The target was a DUF72 domain-containing protein from Actinomycetota. Its binding site spanned helices, strands and loops, and combined aromatic side chains with many basic ones.

Target sequence: MVATTASVTGAYVGTSGFSYPSWRGGFYPAEAKPKEFLERYAEALPSVELNNSFYRLPSEAQFESWAARTPTEFKFAVKMSRQITHGGRFDLIPTFCERTRILGERLGPIRLQFPENRQRDDGMLRLVLDSLDPELEYAFDLRHESWDSAPVPVRVNSVDADASFRYLRFRDPPYDDDALEALADRIRPLLAEGIRVYAYFKHEDEPSAPQYAKQLLELLR

Starting nanobody (VHH) sequence: QVQLQESGGGLVQAGGSLRLSCAASGRIFDNYVIGWFRQAPGKEREFVAAIILGDGSTNYADSVKGRFTISRDNAKNTVYLQMNSLKPEDTAVYYCAAADINSDDGGYAYWGQGTQVTVSS

Computed backbone of the complex, before any changes:
């Protein structure tokens, strides 16, 4: 079954996470059970940013289940494990990458978020880059200002990359119509050039984020 | 808003056991993770164990696998750390912490005040 009515070629817009009981009666039917959430999410939106992988690498069975429950064109962005980005276990990068490959065509970019107070360390960056699977796509979430000029392939929330995709995170709700139009204006030129855009709205207890995502996709049609 | 309070620390002989409790005030939701961390004098705080409340899945530091078990008591809004076969190297202040898995800040937002565990040889 085709999952989304708001599909736009090259635009993978969604939310940070999907499994929120507080979204019942709004984004999900009031009686929906958590085991139904992913399928219902994928009926409305083409992509999700998975963040539970930060706290525990999902099992092979879990990745297989996510793939089986979503349309082939659905994309999962996957947050890299805390043990790696915060604990320095860069030896685990190959295992993490191999596990995410179970998603196959559904695998979107892997987001590497380093600690907010982590200052630029080019030696660390080199070790990370050398360990990454070159067949996969990565977005670097580098929050300390000392990283602003670091040579990473794709930086979260930057449109200035020499890559075939961009990774955007929208973290400043609420988004009114003018704000969503401004986001669409940033994205349209990228799509026109054939650049894929992954864009995720911050979770809130109200189901505002998936509604913003649907509205943005509509504006991009 | 979550407030966390640890208990169950104390002095124990090597080879012994202790059970730490992390009591949450207010509601902890299925999208939360509760973790245990420890900090020995002069060392950085280190991860010990975590449990994702929604599905009960657990993760352990290599140094404690097989000796420590994290579990949850939903009826009492409490997470436990059962520590067996304790070693002097386990001596530390133990903290529980909580995070919303999908929050933007990428880490544990709520921390307890800590409970001292001392393992004598």
């Amino acid at each position: 079954m085709v999952a989304t009515t708001a599909s736009v070629t090259g635009a993978y817009v969604g939310t940070s996470g999907f499994s929120y009981p507080s979204w019942r009666g709004g984004f999900y039917p009031a009686e929906a059970k958590p085991k139904e959430f992913l399928e219902r999410y994928a009926e409305a939106l083409p992509s999700v940013e998975l963040n539970n992988s930060f706290y525990r690498l999902p099992s092979e069975a879990q990745f297989e289940s996510w793939a089986a429950r979503t349309p082939t064109e659905f994309k999962f962005a996957v947050k890299m494990s805390r043990q790696i980005t915060h604990g320095g276990r860069f030896d685990l990068i190959p295992t993490f990458c191999e596990r995410t490959r179970i998603l196959g065509e559904r695998l979107g970019p892997i987001r590497l978020q380093f600690p907010e107070n982590r200052q630029r360390d080019d030696g660390m960056l080199r070790l990370v880059l050398d360990s990454l699977d070159p067949e996969l796509e990565y977005a670097f979430d580098l929050r300390h200002e000392s990283w602003d000029s670091a040579p990473v392939p794709v930086r979260v929330n930057s449109v200035d990359a020499d890559a075939s995709f961009r990774y955007l995170r929208f973290r400043d709700p609420p988004y009114d119509d003018d704000a969503l139009e401004a986001l669409a204006d940033r994205i349209r030129p990228l799509l026109a050039e054939g650049i894929r855009v992954y864009a995720y709205f911050k979770h809130e207890d109200e189901p505002s984020a998936p509604q913003y995502a649907k509205q943005l996709l509509e504006l991009l049609r | 808003q979550v407030q966390l309070q640890e208990s169950g620390g104390g002095l124990v002989q090597a080879g012994g056991s202790l059970r730490l409790s992390c009591a949450a005030s207010g509601r902890i939701f299925d999208n939360y993770v509760i973790g245990w961390f420890r900090q020995a004098p002069g060392k950085e705080r280190e991860f010990v164990a975590a449990i994702i409340l929604g599905d009960g899945s657990t993760n352990y530091a290599d140094s404690v696998k097989g000796r420590f078990t994290i579990s949850r008591d939903n009826a009492k809004n409490t997470v436990y750390l059962q520590m067996n076969s304790l070693k002097p190297e386990d001596t530390a202040v133990y903290y529980c912490a909580a995070a919303d898995i999908n929050s933007d800040d990428g880490g544990y937002a709520y921390w307890g005040q800590g409970t001292q565990v001392t393992v004598s040889s």

Residues were numbered sequentially along each chain, not by an antibody scheme. Every structure, gain and loss described here was estimated by computation rather than measured. In the starting design, the first baseline, binder V33, A99, I101 and Y108 gathered around target Y55, while CDR3 also reached target Y20, N51 and the arginines R143, R169 and R171.

The mutation D100I replaced a CDR3 aspartate that only grazed target Y55 and H203. Predicted binding was greatly reduced, and the nanobody could not be placed with confidence. The sparse original contacts did not explain this, although a branched hydrocarbon may suit so basic a site less well than a carboxylate.

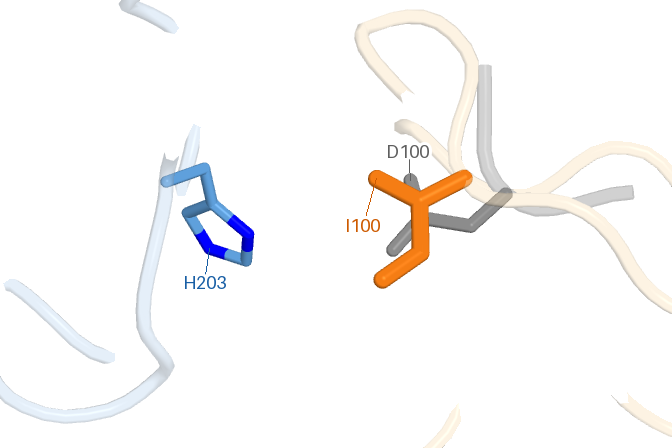
D100I beside target H203, with the old side chain gray, the new one orange and target residues blue. In every panel, a dashed line is a polar contact in that particular model; the text follows the consensus of the predictions, so the two can differ.

The variant D100E/G106N lengthened the same acid and replaced a CDR3 glycine that lightly touched target F54, Y55, K79, H86 and Q113. Computed binding went up, and this became the baseline. N106 lay against target Q113 and hydrogen-bonded to it, while E100 remained peripheral and binder N102 lost its packing against target Y20. The added amide was a plausible source of the gain, but neither mutation was tested alone.

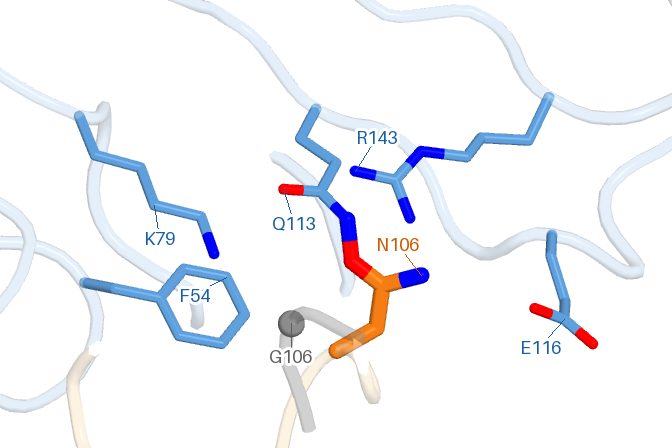
G106N among target F54, K79, Q113, E116 and R143.

In CDR2, I52L altered a residue in marginal contact with target N52 and R56. It was predicted to stabilize the complex and was carried forward. L52 rested against target Y55 and R56, and binder N102 regained its packing with target Y20. Moving the branch point outward probably fitted the side chain more closely to this surface.

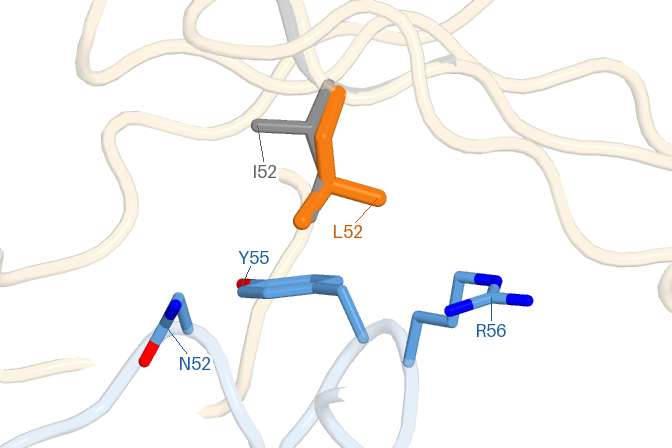
I52L with target N52, Y55 and R56.

G107K placed a long, positive side chain where a CDR3 glycine had brushed target F54 and Y55. The variant was inferior by the score and was dropped. The lysine found no steady partner. Binder D55 and S57 gained polar contacts with target R56, but T58 and N59 lost their hold on it, and framework F37 left target R82. Added bulk or charge may have disturbed the fit.

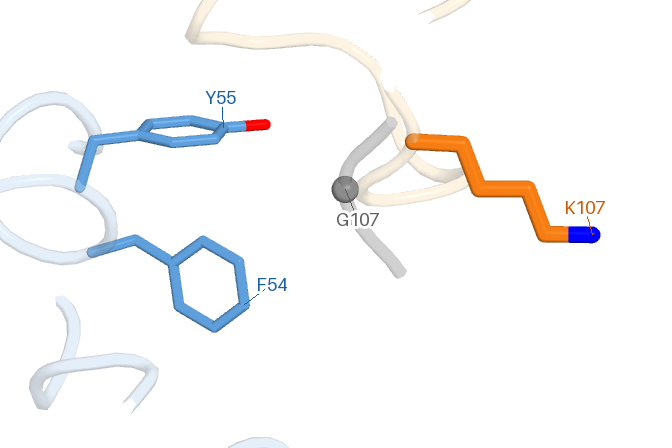
G107K next to target F54 and Y55.

E100S removed the CDR3 glutamate, which in the current baseline hydrogen-bonded to target H203. Computed binding fell sharply, and the glutamate was kept. No reliable binding arrangement emerged, possibly because serine offered neither the reach nor the negative charge.

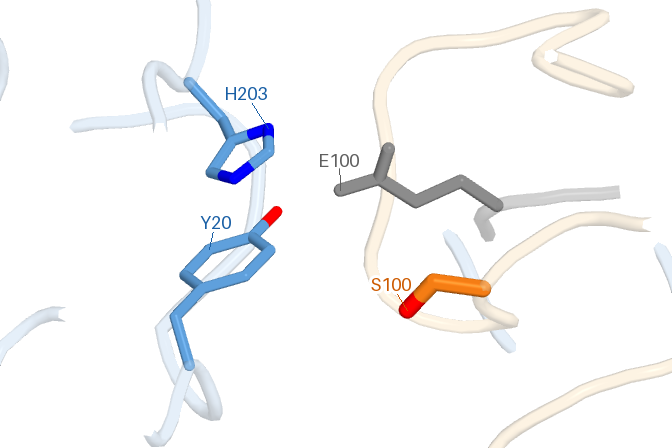
E100S near target Y20 and H203.

N102L changed a CDR3 asparagine that lay against target S16 and Y20 and hydrogen-bonded to Y20 and N51. It was predicted to diminish binding severely and was discarded. The nanobody's position became uncertain. Leucine is similar in size, but its side chain cannot form hydrogen bonds, suggesting that the polar amide mattered.

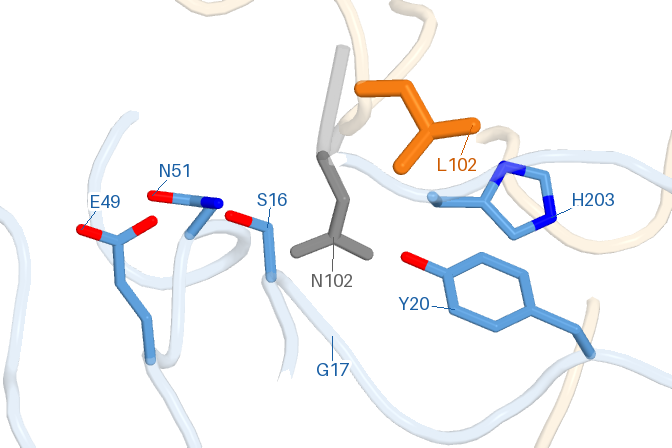
N102L amid target residues including S16, Y20 and N51.

D104T exchanged the CDR3 aspartate that formed salt bridges with target R143, R169 and R171. The variant was far inferior by the score, so the baseline stood. The complex could not be modelled with confidence, presumably because neutral threonine could not offset the clustered positive charges.

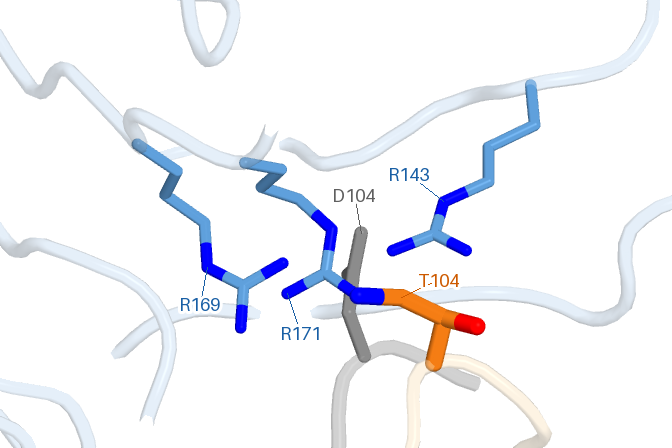
D104T facing target R143, R169 and R171.

N102Q added one methylene to the asparagine that contacted target S16, Y20 and N51. Predicted binding was strongly reduced, and asparagine was retained. Q102 still touched target Y20 but made neither hydrogen bond. Binder N31 also lost contact with Y20, and binder D104 lost its bridges to target R143 and R171. Taken with N102L, this implied that the position needed both an amide and the shorter reach.

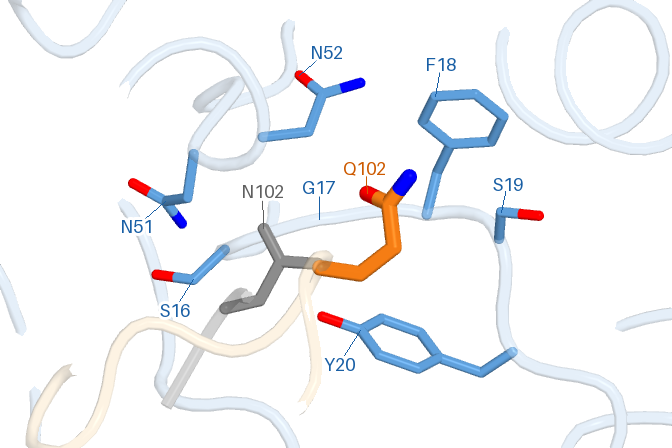
N102Q with target residues including S16, Y20 and N51.

S57D/I101A altered a CDR2 serine resting on target R56 and a CDR3 isoleucine nestled against target N51, N52 and Y55. Computed binding went down, and neither mutation was kept. D57 formed a salt bridge with R56, while A101 still touched N52 and Y55 and made a backbone hydrogen bond to N52. The nanobody shifted, however, and its L52 left target Y55. Lost hydrophobic bulk may have outweighed the new polar contacts, though the two mutations' effects could not be separated.

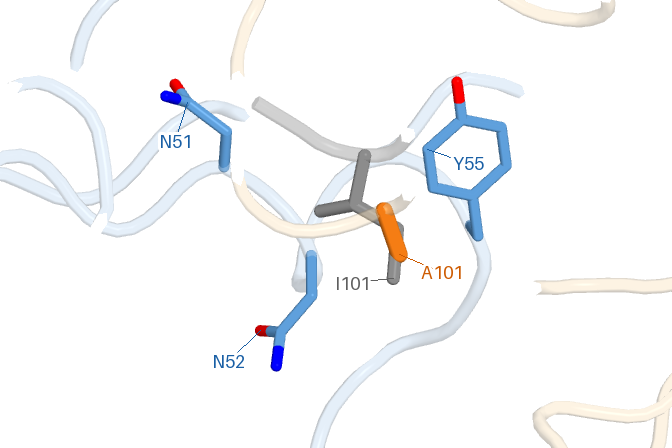
I101A against target N51, N52 and Y55.

N106Y put an aromatic ring in place of the CDR3 asparagine, which by then hydrogen-bonded to target Q113 and E116. It was predicted to destabilize the complex greatly and was set aside. Tyrosine leaned on both residues but hydrogen-bonded to neither, suggesting that packing was a poor substitute at this polar patch.

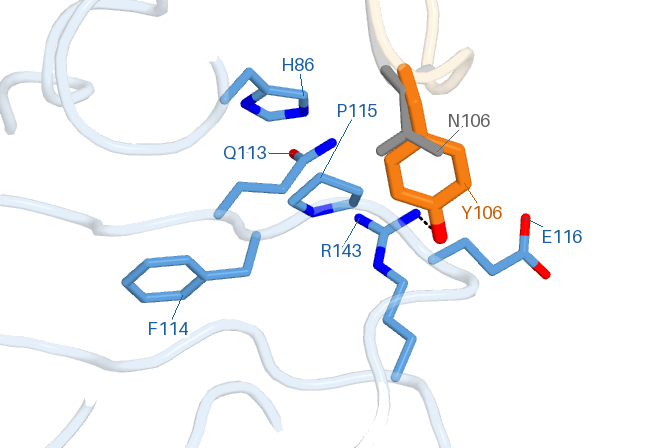
N106Y near target residues including Q113, E116 and R143.

E100Q/G107Y neutralized the glutamate bonded to target H203 and enlarged the glycine that skimmed target F54 and Y55. Computed binding dropped steeply, and the baseline was retained. No dependable placement was found. Either lost charge or crowding could have been responsible, in keeping with the earlier single mutations at these positions.

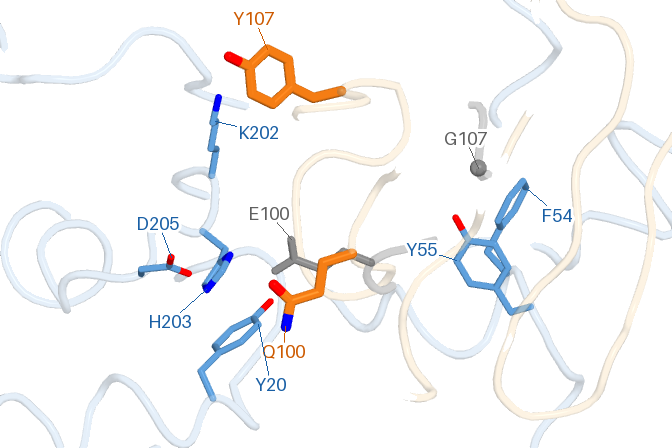
E100Q/G107Y with target residues including F54, Y55 and H203.

E100G removed altogether the side chain that reached target H203. This variant was far inferior by the score and was not pursued. It gave no trustworthy model of the complex. Glycine may have loosened the loop, but the feature shared with isoleucine, serine and glutamine here was the missing negative charge.

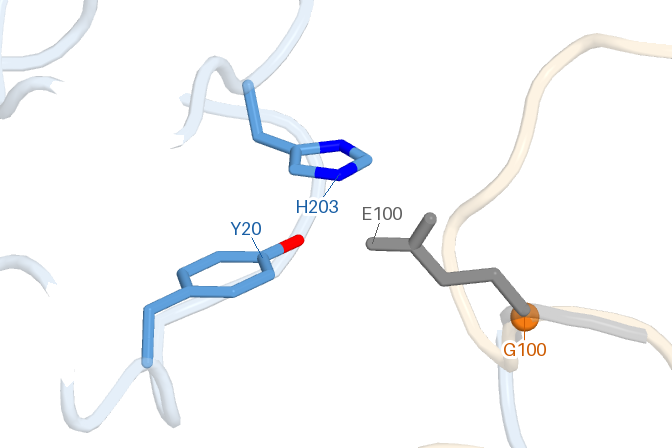
E100G laid onto the baseline's pose, with target Y20 and H203.

E100D/N106D shortened the acid bonded to target H203 and put a charge on the residue bonded to target Q113 and E116. The pair was predicted to diminish binding greatly and was rejected. D100 lost the H203 bond and merely grazed target Y20. D106 kept the Q113 bond and gained a salt bridge with target R143, but sat close to the negative E116. Repulsion there, the shorter reach at position 100, or both could have accounted for the loss.

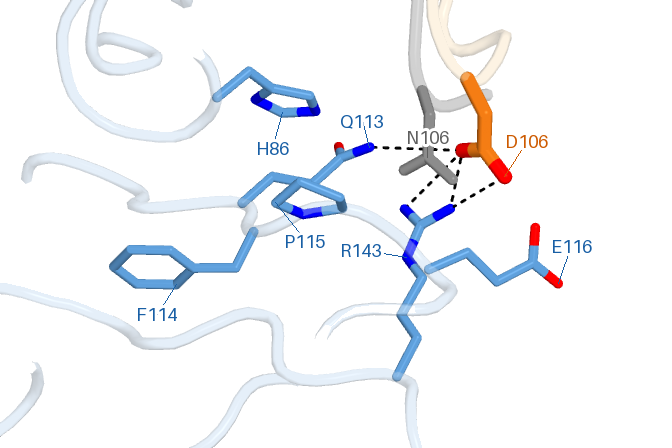
N106D among target residues including Q113, E116 and R143.

F29D/L52I replaced a CDR1 phenylalanine that had no steady target contact and reverted the CDR2 leucine lying against target Y55 and R56. Predicted binding was improved, making this the baseline. D29 also lacked a steady partner, and I52 kept only the R56 contact. Binder D55 and S57 gained a salt bridge and a hydrogen bond, respectively, with R56, and binder N31 bonded to the backbone of target S19, while binder T58 and N102 gave up some contact. Because leucine had earlier been favored, F29D may have driven the gain through loop shape or overall charge, but it was never tested alone.

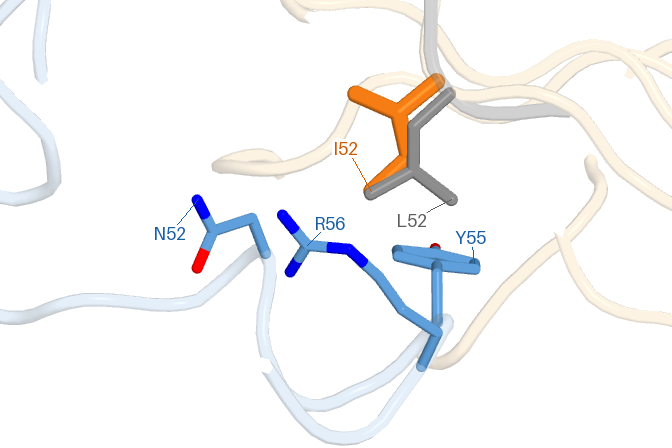
L52I beside target N52, Y55 and R56.

S103H enlarged a CDR3 serine in glancing contact with target R171. It was predicted to boost binding and was adopted. The histidine lay against target K202, and binder D105 gained a salt bridge with target R143, while binder D104 lost its backbone bond to R143 and its packing with R171. The benefit probably reflected the ring's added contact and a rearrangement of the neighboring acids.

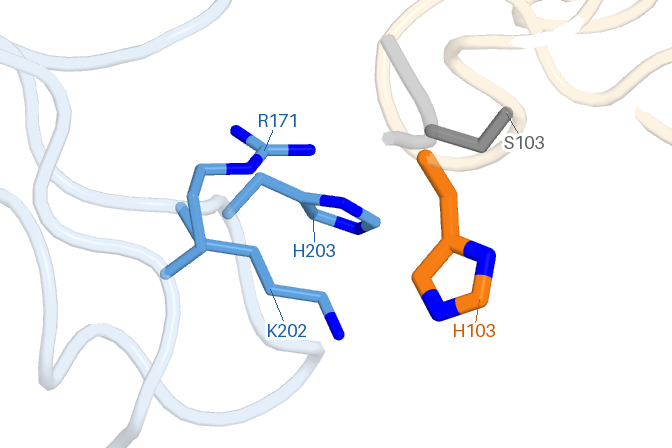
S103H with target R171, K202 and H203.

The best design overall carried F29D/D100E/S103H/G106N. It was far superior to the starting nanobody by the score, and its interface was predicted with confidence.

Final sequence: QVQLQESGGGLVQAGGSLRLSCAASGRIDDNYVIGWFRQAPGKEREFVAAIILGDGSTNYADSVKGRFTISRDNAKNTVYLQMNSLKPEDTAVYYCAAAEINHDDNGYAYWGQGTQVTVSS

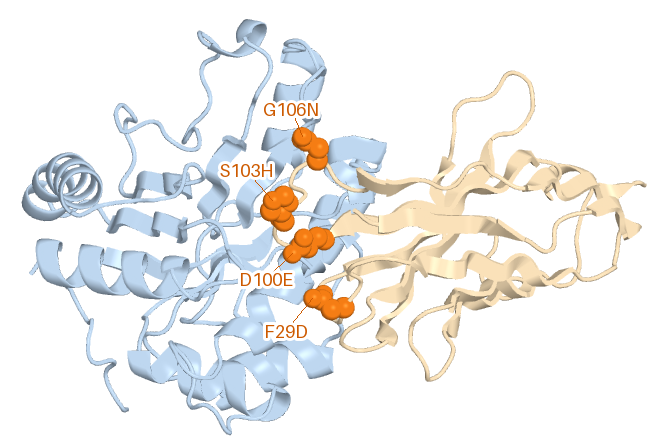
The final complex, with the target pale blue, the binder pale orange and side chains differing from the start as orange spheres.

Overall, the predictions favored an acidic CDR3 facing the target's arginine cluster. Binder D104 initially filled that role, whereas in the final model D105 bridged target R111, R143, R169 and R171. They also favored an acid at binder position 100 despite its sparse contacts, asparagine at 102 for hydrogen bonds to target Y20 and N51, a small neutral amide at 106 for target Q113, and histidine at 103 against target K202. Target Y55 was served by nonpolar and aromatic side chains at binder positions 33, 99, 101 and 108, and target R56 by an aliphatic residue at 52 together with binder D55, S57 and N59. The predictions disfavored removing the charge at binder 100 or 104, making 102 longer or nonpolar, and adding bulk at 106 or 107. Alanine at 101 and an acid at 106 also appeared unfavorable, although each was seen only alongside another mutation.